# Mutating a minibinder against a biotin carboxyl carrier protein

The target is the biotin carboxyl carrier protein of acetyl-CoA carboxylase from *Leuconostoc mesenteroides*.

Target sequence: MRDIMDQSNQARYIVSPTIGTFYSSSDPNSAPFVAVGQKVTKSTVVGIVEAMKMMTNILADGDGVIAEILVTNGEAIEYGQKLFRLG

Starting binder: SREFLRLYRQYRRLLRLLRAAERGELPPPKSPAAEAIRNPHERRNALRQVREAERYFREHPRELARARAQ

Modelled complex:
Amino acid sequence: MRDIMDQSNQARYIVSPTIGTFYSSSDPNSAPFVAVGQKVTKSTVVGIVEAMKMMTNILADGDGVIAEILVTNGEAIEYGQKLFRLG
Amino acid sequence: SREFLRLYRQYRRLLRLLRAAERGELPPPKSPAAEAIRNPHERRNALRQVREAERYFREHPRELARARAQ
Repeated sequence: MRDIMDQSNQARYIVSPTIGTFYSSSDPNSAPFVAVGQKVTKSTVVGIVEAMKMMTNILADGDGVIAEILVTNGEAIEYGQKLFRLG
Repeated sequence: SREFLRLYRQYRRLLRLLRAAERGELPPPKSPAAEAIRNPHERRNALRQVREAERYFREHPRELARARAQ
């Protein structure tokens, strides 16, 4: 049996839809929207990006399980930046 | 403000990448944005983001002037 092909383009990521600042929860006193091991669907909110005096929900945009969190609360994020990996 | 300056710098980086892509000169992806805009759909979405940012900056001319002087 050949090794499973290493095709990084098959990895699934939730990416930033905008430039701005990432927040992991709705406010400083709330638990994060998601944690590693959590099931998500396309409509699940996984974070917030703040830019231009506006808050935009970041959706998982697909079904899966959060395998890894690649971003930190309060981090400046770029367009298309990988924020979460789905398993 | 510091948040405005940060946003302006993020916008400039994205705009430079999009201009390079238009010229066929996009470097190997060393940033999330560079990687994303190799995909034509992502490139169009990034252009919309740039246009939104430009509209926002036009509504804040003093802050824009300060950011450009930095």

All structures are computed models of the complex, so every binding outcome is a prediction rather than a measurement.

## Q10K/A46L

The binder mutant Q10K/A46L is predicted to destabilize the complex. In helix 1, Q10 rests against target I19 and hydrogen-bonds to the backbone of target G20 and I77. In helix 3, A46 meets target Y79. Lysine cannot both donate and accept hydrogen bonds as glutamine does, and leucine may crowd the ring, but the mutant has no reliable pose to confirm either idea. The starting design remains the incumbent, the best so far.

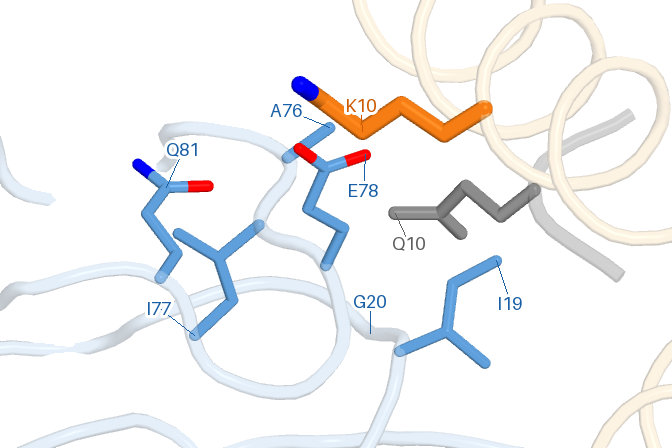
Q10K near target I19, G20, A76, I77, E78 and Q81, with the old side chain gray, the new one orange and target residues blue. The close-ups each come from a single predicted structure, whose polar contacts are dashed; only those that persist from model to model count as bonds in the text.

## R13F/Q49E

A large destabilization is predicted for R13F/Q49E, and the binder's placement becomes uncertain. Phenylalanine cannot keep the salt bridge from R13, in helix 1, to target E78. Glutamate adds a charge where Q49, in helix 3, lies against target T18 and I19. Either could be costly.

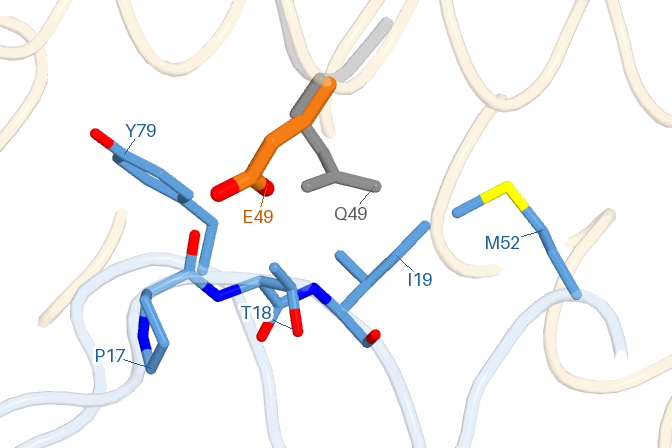
Q49E laid onto the incumbent's pose, beside target P17, T18, I19, M52 and Y79.

## L7A/Y56A

Trimming two side chains with L7A/Y56A is predicted to destabilize the complex. Binder L7, in helix 1, touches target I19 and M52, and binder Y56, in helix 3, also covers that methionine. No dependable pose emerges, but alanines probably leave this hydrophobic patch poorly covered.

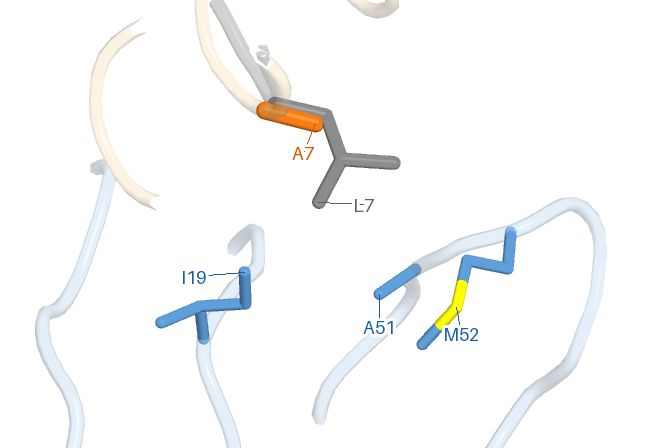
L7A laid onto the incumbent's pose, with target I19, A51 and M52.

## H41E/E42N

H41E/E42N, in helix 3, is predicted to destabilize the complex. Binder H41 has no steady partner on the target, whereas E42 hydrogen-bonds to target Y79, including through the backbone. Disturbing that arrangement is a possible cause, although the new geometry is unresolved and the mutations cannot be separated.

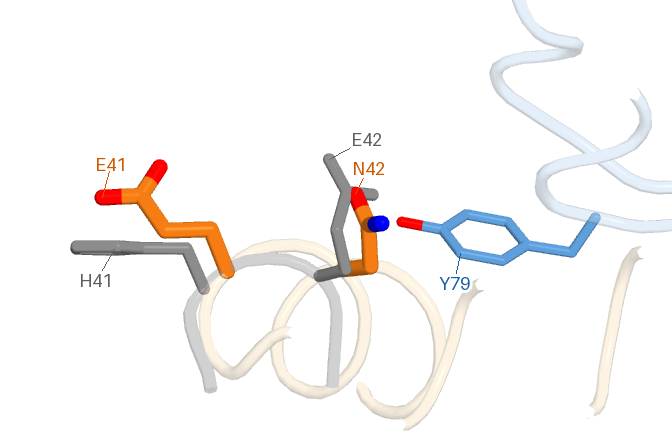
H41E/E42N laid onto the incumbent's pose, with target Y79.

## H41R

The single mutation H41R is predicted to stabilize the complex, and this mutant becomes the incumbent. Neither histidine nor arginine holds a steady target contact here, so the contacts do not explain the gain.

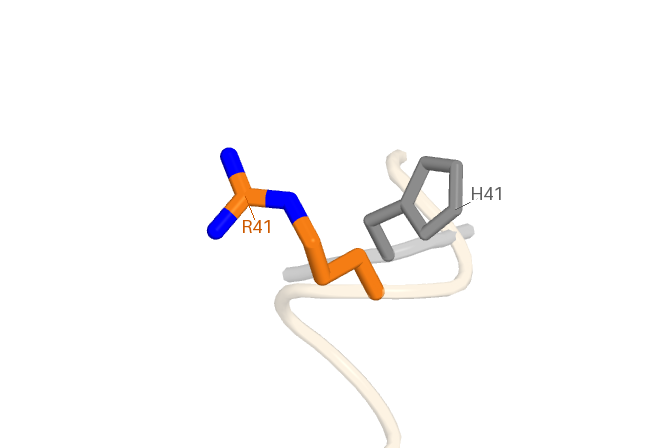
H41R, with no target residue close enough to be drawn.

## N45F

N45F is predicted to destabilize the complex greatly. Binder N45, in helix 3, only grazes target Y79. A bulky ring may fit poorly in this version of the interface, but the mutant cannot be placed with confidence, and the cause stays open.

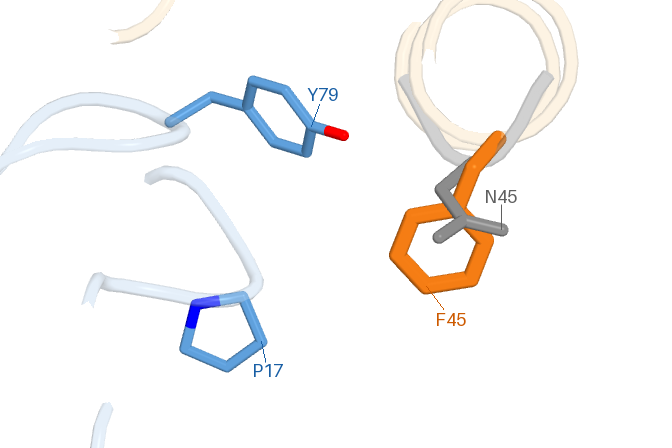
N45F beside target P17 and Y79.

## L47I

For L47I, the prediction is a strong destabilization. Binder L47, in helix 3, makes no lasting target contact, and the mutant's pose is uncertain. Isoleucine branches closer to the backbone than leucine, but nothing in the contacts accounts for the result.

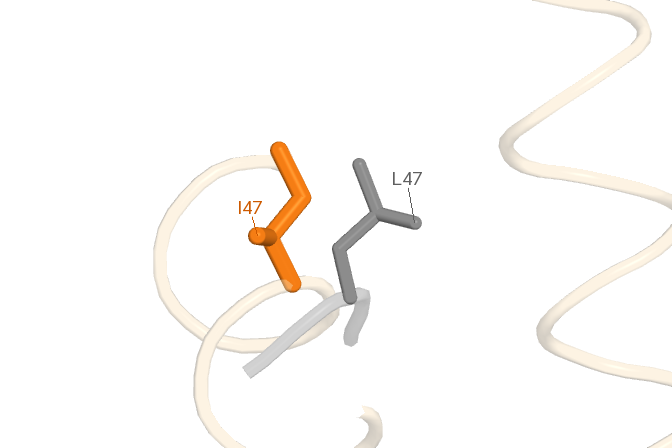
L47I, with no target residue near enough to show.

## L7D/A36N

Together, L7D/A36N are predicted to destabilize the complex severely. Binder L7 lies against target I19 and M52, and A36, in helix 2, against target Y79. The mutant has no trustworthy pose. Burying charged or polar groups at these sites would probably cost hydration without supplying good partners.

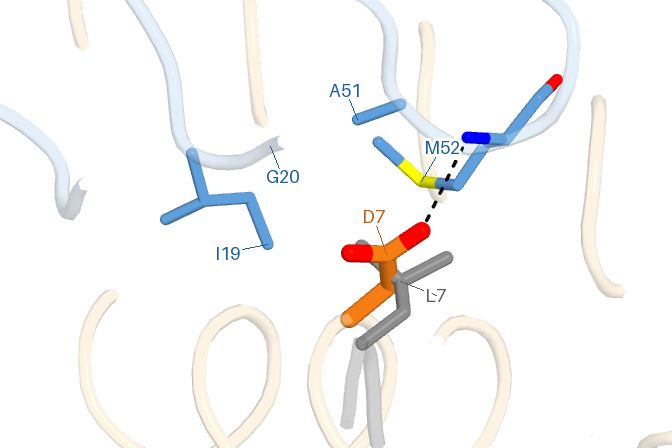
L7D near target I19, G20, A51 and M52.

## Q10M

Q10M alone is predicted to destabilize the complex. Methionine could still cover target I19, but it lacks the amide that bonds to the backbone of target G20 and I77. Although its placement is unresolved, the result suggests that hydrophobic bulk is no substitute for glutamine here.

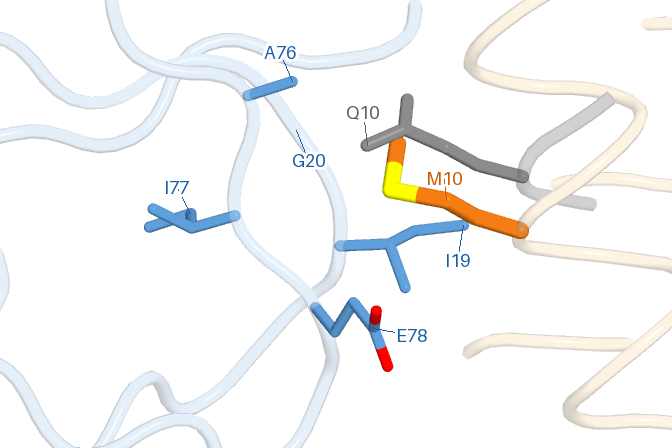
Q10M with target I19, G20, A76, I77 and E78.

## Q10H/A46V

Destabilization is predicted for Q10H/A46V, which yields no clear binding geometry. Histidine's rigid ring may miss the target backbone groups that Q10 reaches, and valine may be too wide where A46 meets target Y79. The incumbent still carries only H41R.

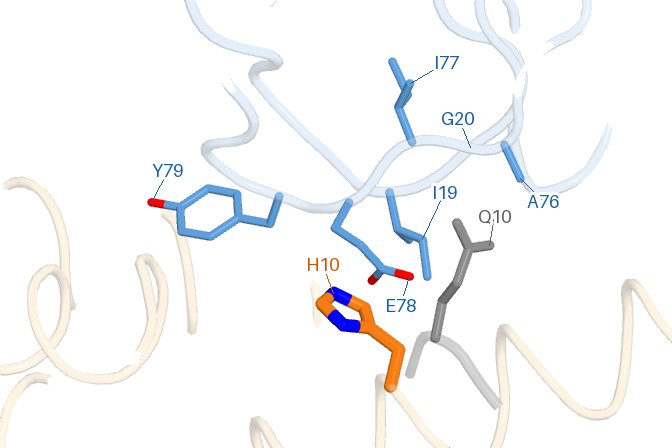
Q10H among target I19, G20, A76, I77, E78 and Y79.

## R13K/E42L

R13K/E42L is predicted to stabilize the complex greatly, and both mutations join H41R in the incumbent. Binder L42 keeps the backbone hydrogen bond to target Y79 and trades glutamate's other hydrogen bond for packing against target V15, P17 and Y79. Binder K13 merely brushes target E78, giving up the salt bridge.

The binder also shifts. Its R6 gains a hydrogen bond to the target G20 backbone, Q10 meets target E78, and I37 reaches target Y79. Meanwhile, L7 leaves target I19, and Q10 loses its bonds to the target backbone. Leucine's fit on a nonpolar patch plausibly outweighs these losses, but neither mutation is tested alone.

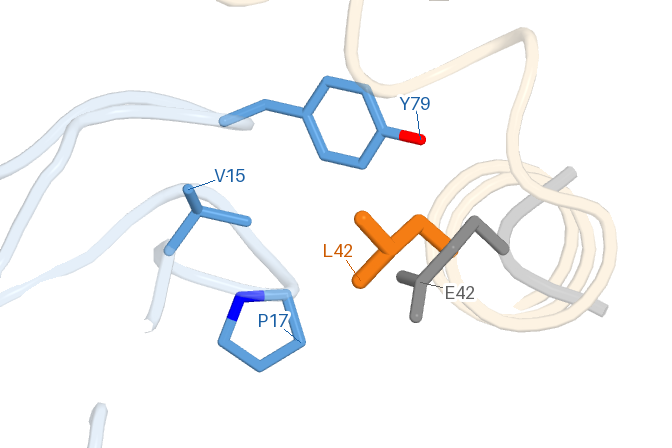
E42L with target V15, P17 and Y79, the old binder laid onto the new pose.

## L14Y/E52K

With L14Y/E52K, the complex is predicted to be far less stable. Binder L14, in helix 1, contacts target I19 and Y79, while binder E52, in helix 3, leans on target M54. Tyrosine may overfill the leucine's space, and lysine reverses a charge. Without a credible pose, neither can be singled out.

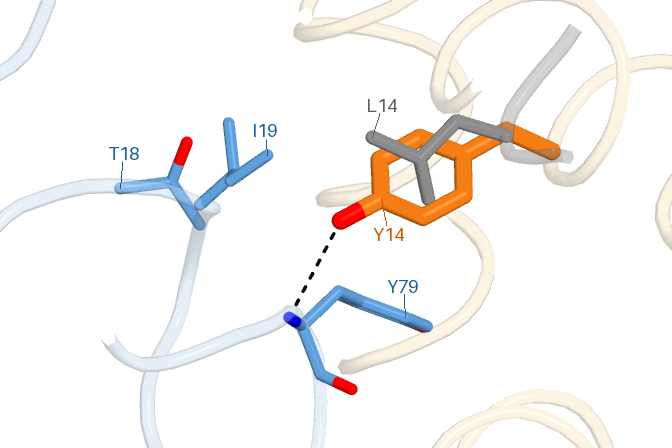
L14Y beside target T18, I19 and Y79.

## E52G/Y56M

E52G/Y56M is predicted to destabilize the complex sharply. Binder G52 loses the contact with target M54, while binder M56 still touches target M52. Glycine may also loosen helix 3, and flexible methionine may cover its partner less well than an aromatic ring.

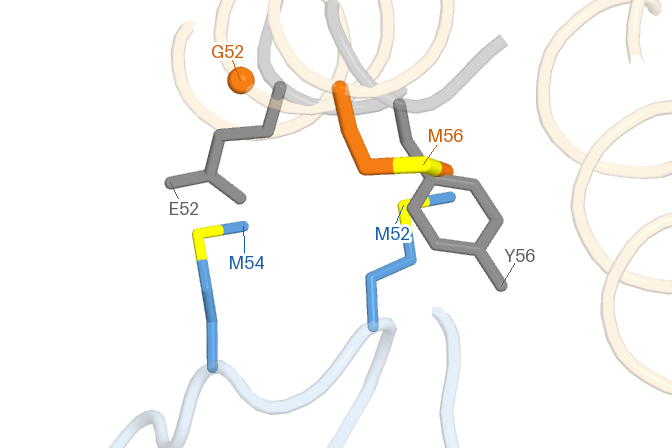
Binder mutations E52G/Y56M with target M52 and M54.

## A36V/Y56F

A large predicted destabilization follows A36V/Y56F, leaving the pose in doubt. Valine adds bulk where binder A36 meets target Y79, and phenylalanine removes the hydroxyl from the ring on target M52. Crowding at position 36 is plausible, but the lost hydroxyl could matter too.

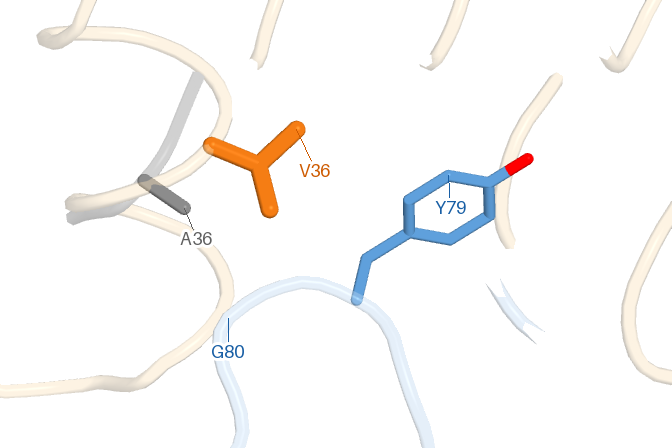
A36V near target Y79 and G80.

## N45Y/L47I

The pair N45Y/L47I is predicted to stabilize the complex and is carried forward. Binder N45 touches only target P17, whereas Y45 spans target P17, T18 and T56. A ring with a polar tip plausibly suits this proline and threonine surface. Binder I47 has no steady target contact.

N45F and L47I each fare badly in the earlier background, before R13K/E42L. The shifted pose, tyrosine's hydroxyl or the pairing itself could explain the difference. A mutation's effect need not transfer between backgrounds.

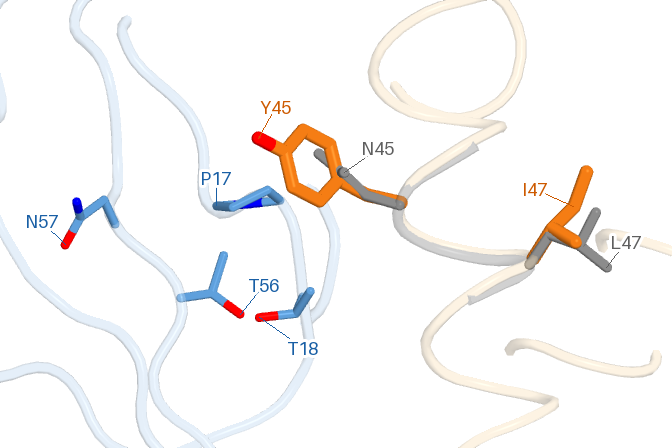
N45Y/L47I with target P17, T18, T56 and N57.

## R43S/E52Q

R43S/E52Q is predicted to destabilize the complex strongly, so the incumbent stands. In helix 3, S43 skims target Y79 as arginine does, and Q52 preserves the contact with target M54. Both mutations remove a charge, but the contacts do not explain the loss.

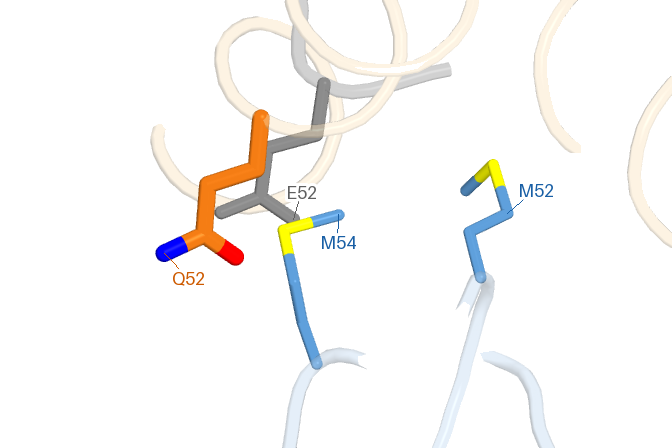
Binder mutation E52Q beside target M52 and M54.

## What the target wants from a binder

The best design carries R13K/H41R/E42L/N45Y/L47I. It has a confidently modeled interface and is predicted to form a far more stable complex than the starting design.

Final binder: SREFLRLYRQYRKLLRLLRAAERGELPPPKSPAAEAIRNPRLRRYAIRQVREAERYFREHPRELARARAQ

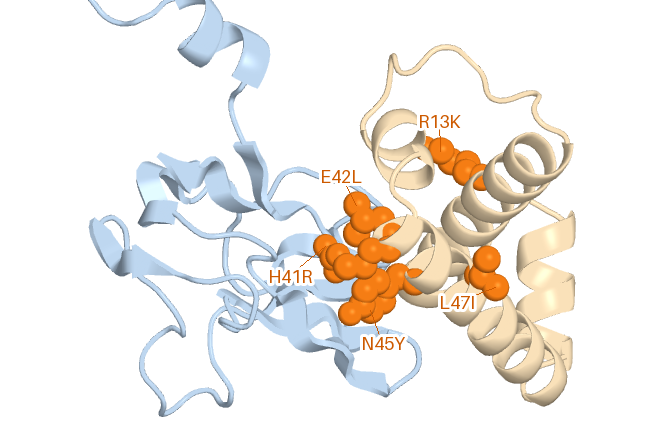
The whole final complex, with the target pale blue, the binder pale orange and side chains that differ from the start as orange spheres.

The predictions favor close nonpolar packing around target Y79, supplied by binder L14, A36, I37, L42 and A46. They also favor extending that cover across target P17, with leucine at binder position 42 and tyrosine at 45. A second cluster, binder L7, A53 and Y56, covers target M52, while binder E52 rests on target M54.

Polar residues complete the modeled interface. Binder Q10 and Q49 lie against target I19, and Q49 and R6 hydrogen-bond to the backbone of target I19 and G20, respectively. Binder R41 now forms a salt bridge with target D61, whereas the original bridge to target E78 appears dispensable.

The predictions argue against replacing Q10 with methionine and, less directly, against enlarging A36 or A46, shrinking or charging L7, and replacing binder L14, Q49, E52 or Y56. These latter cautions come from paired mutations, so the share belonging to each position remains uncertain.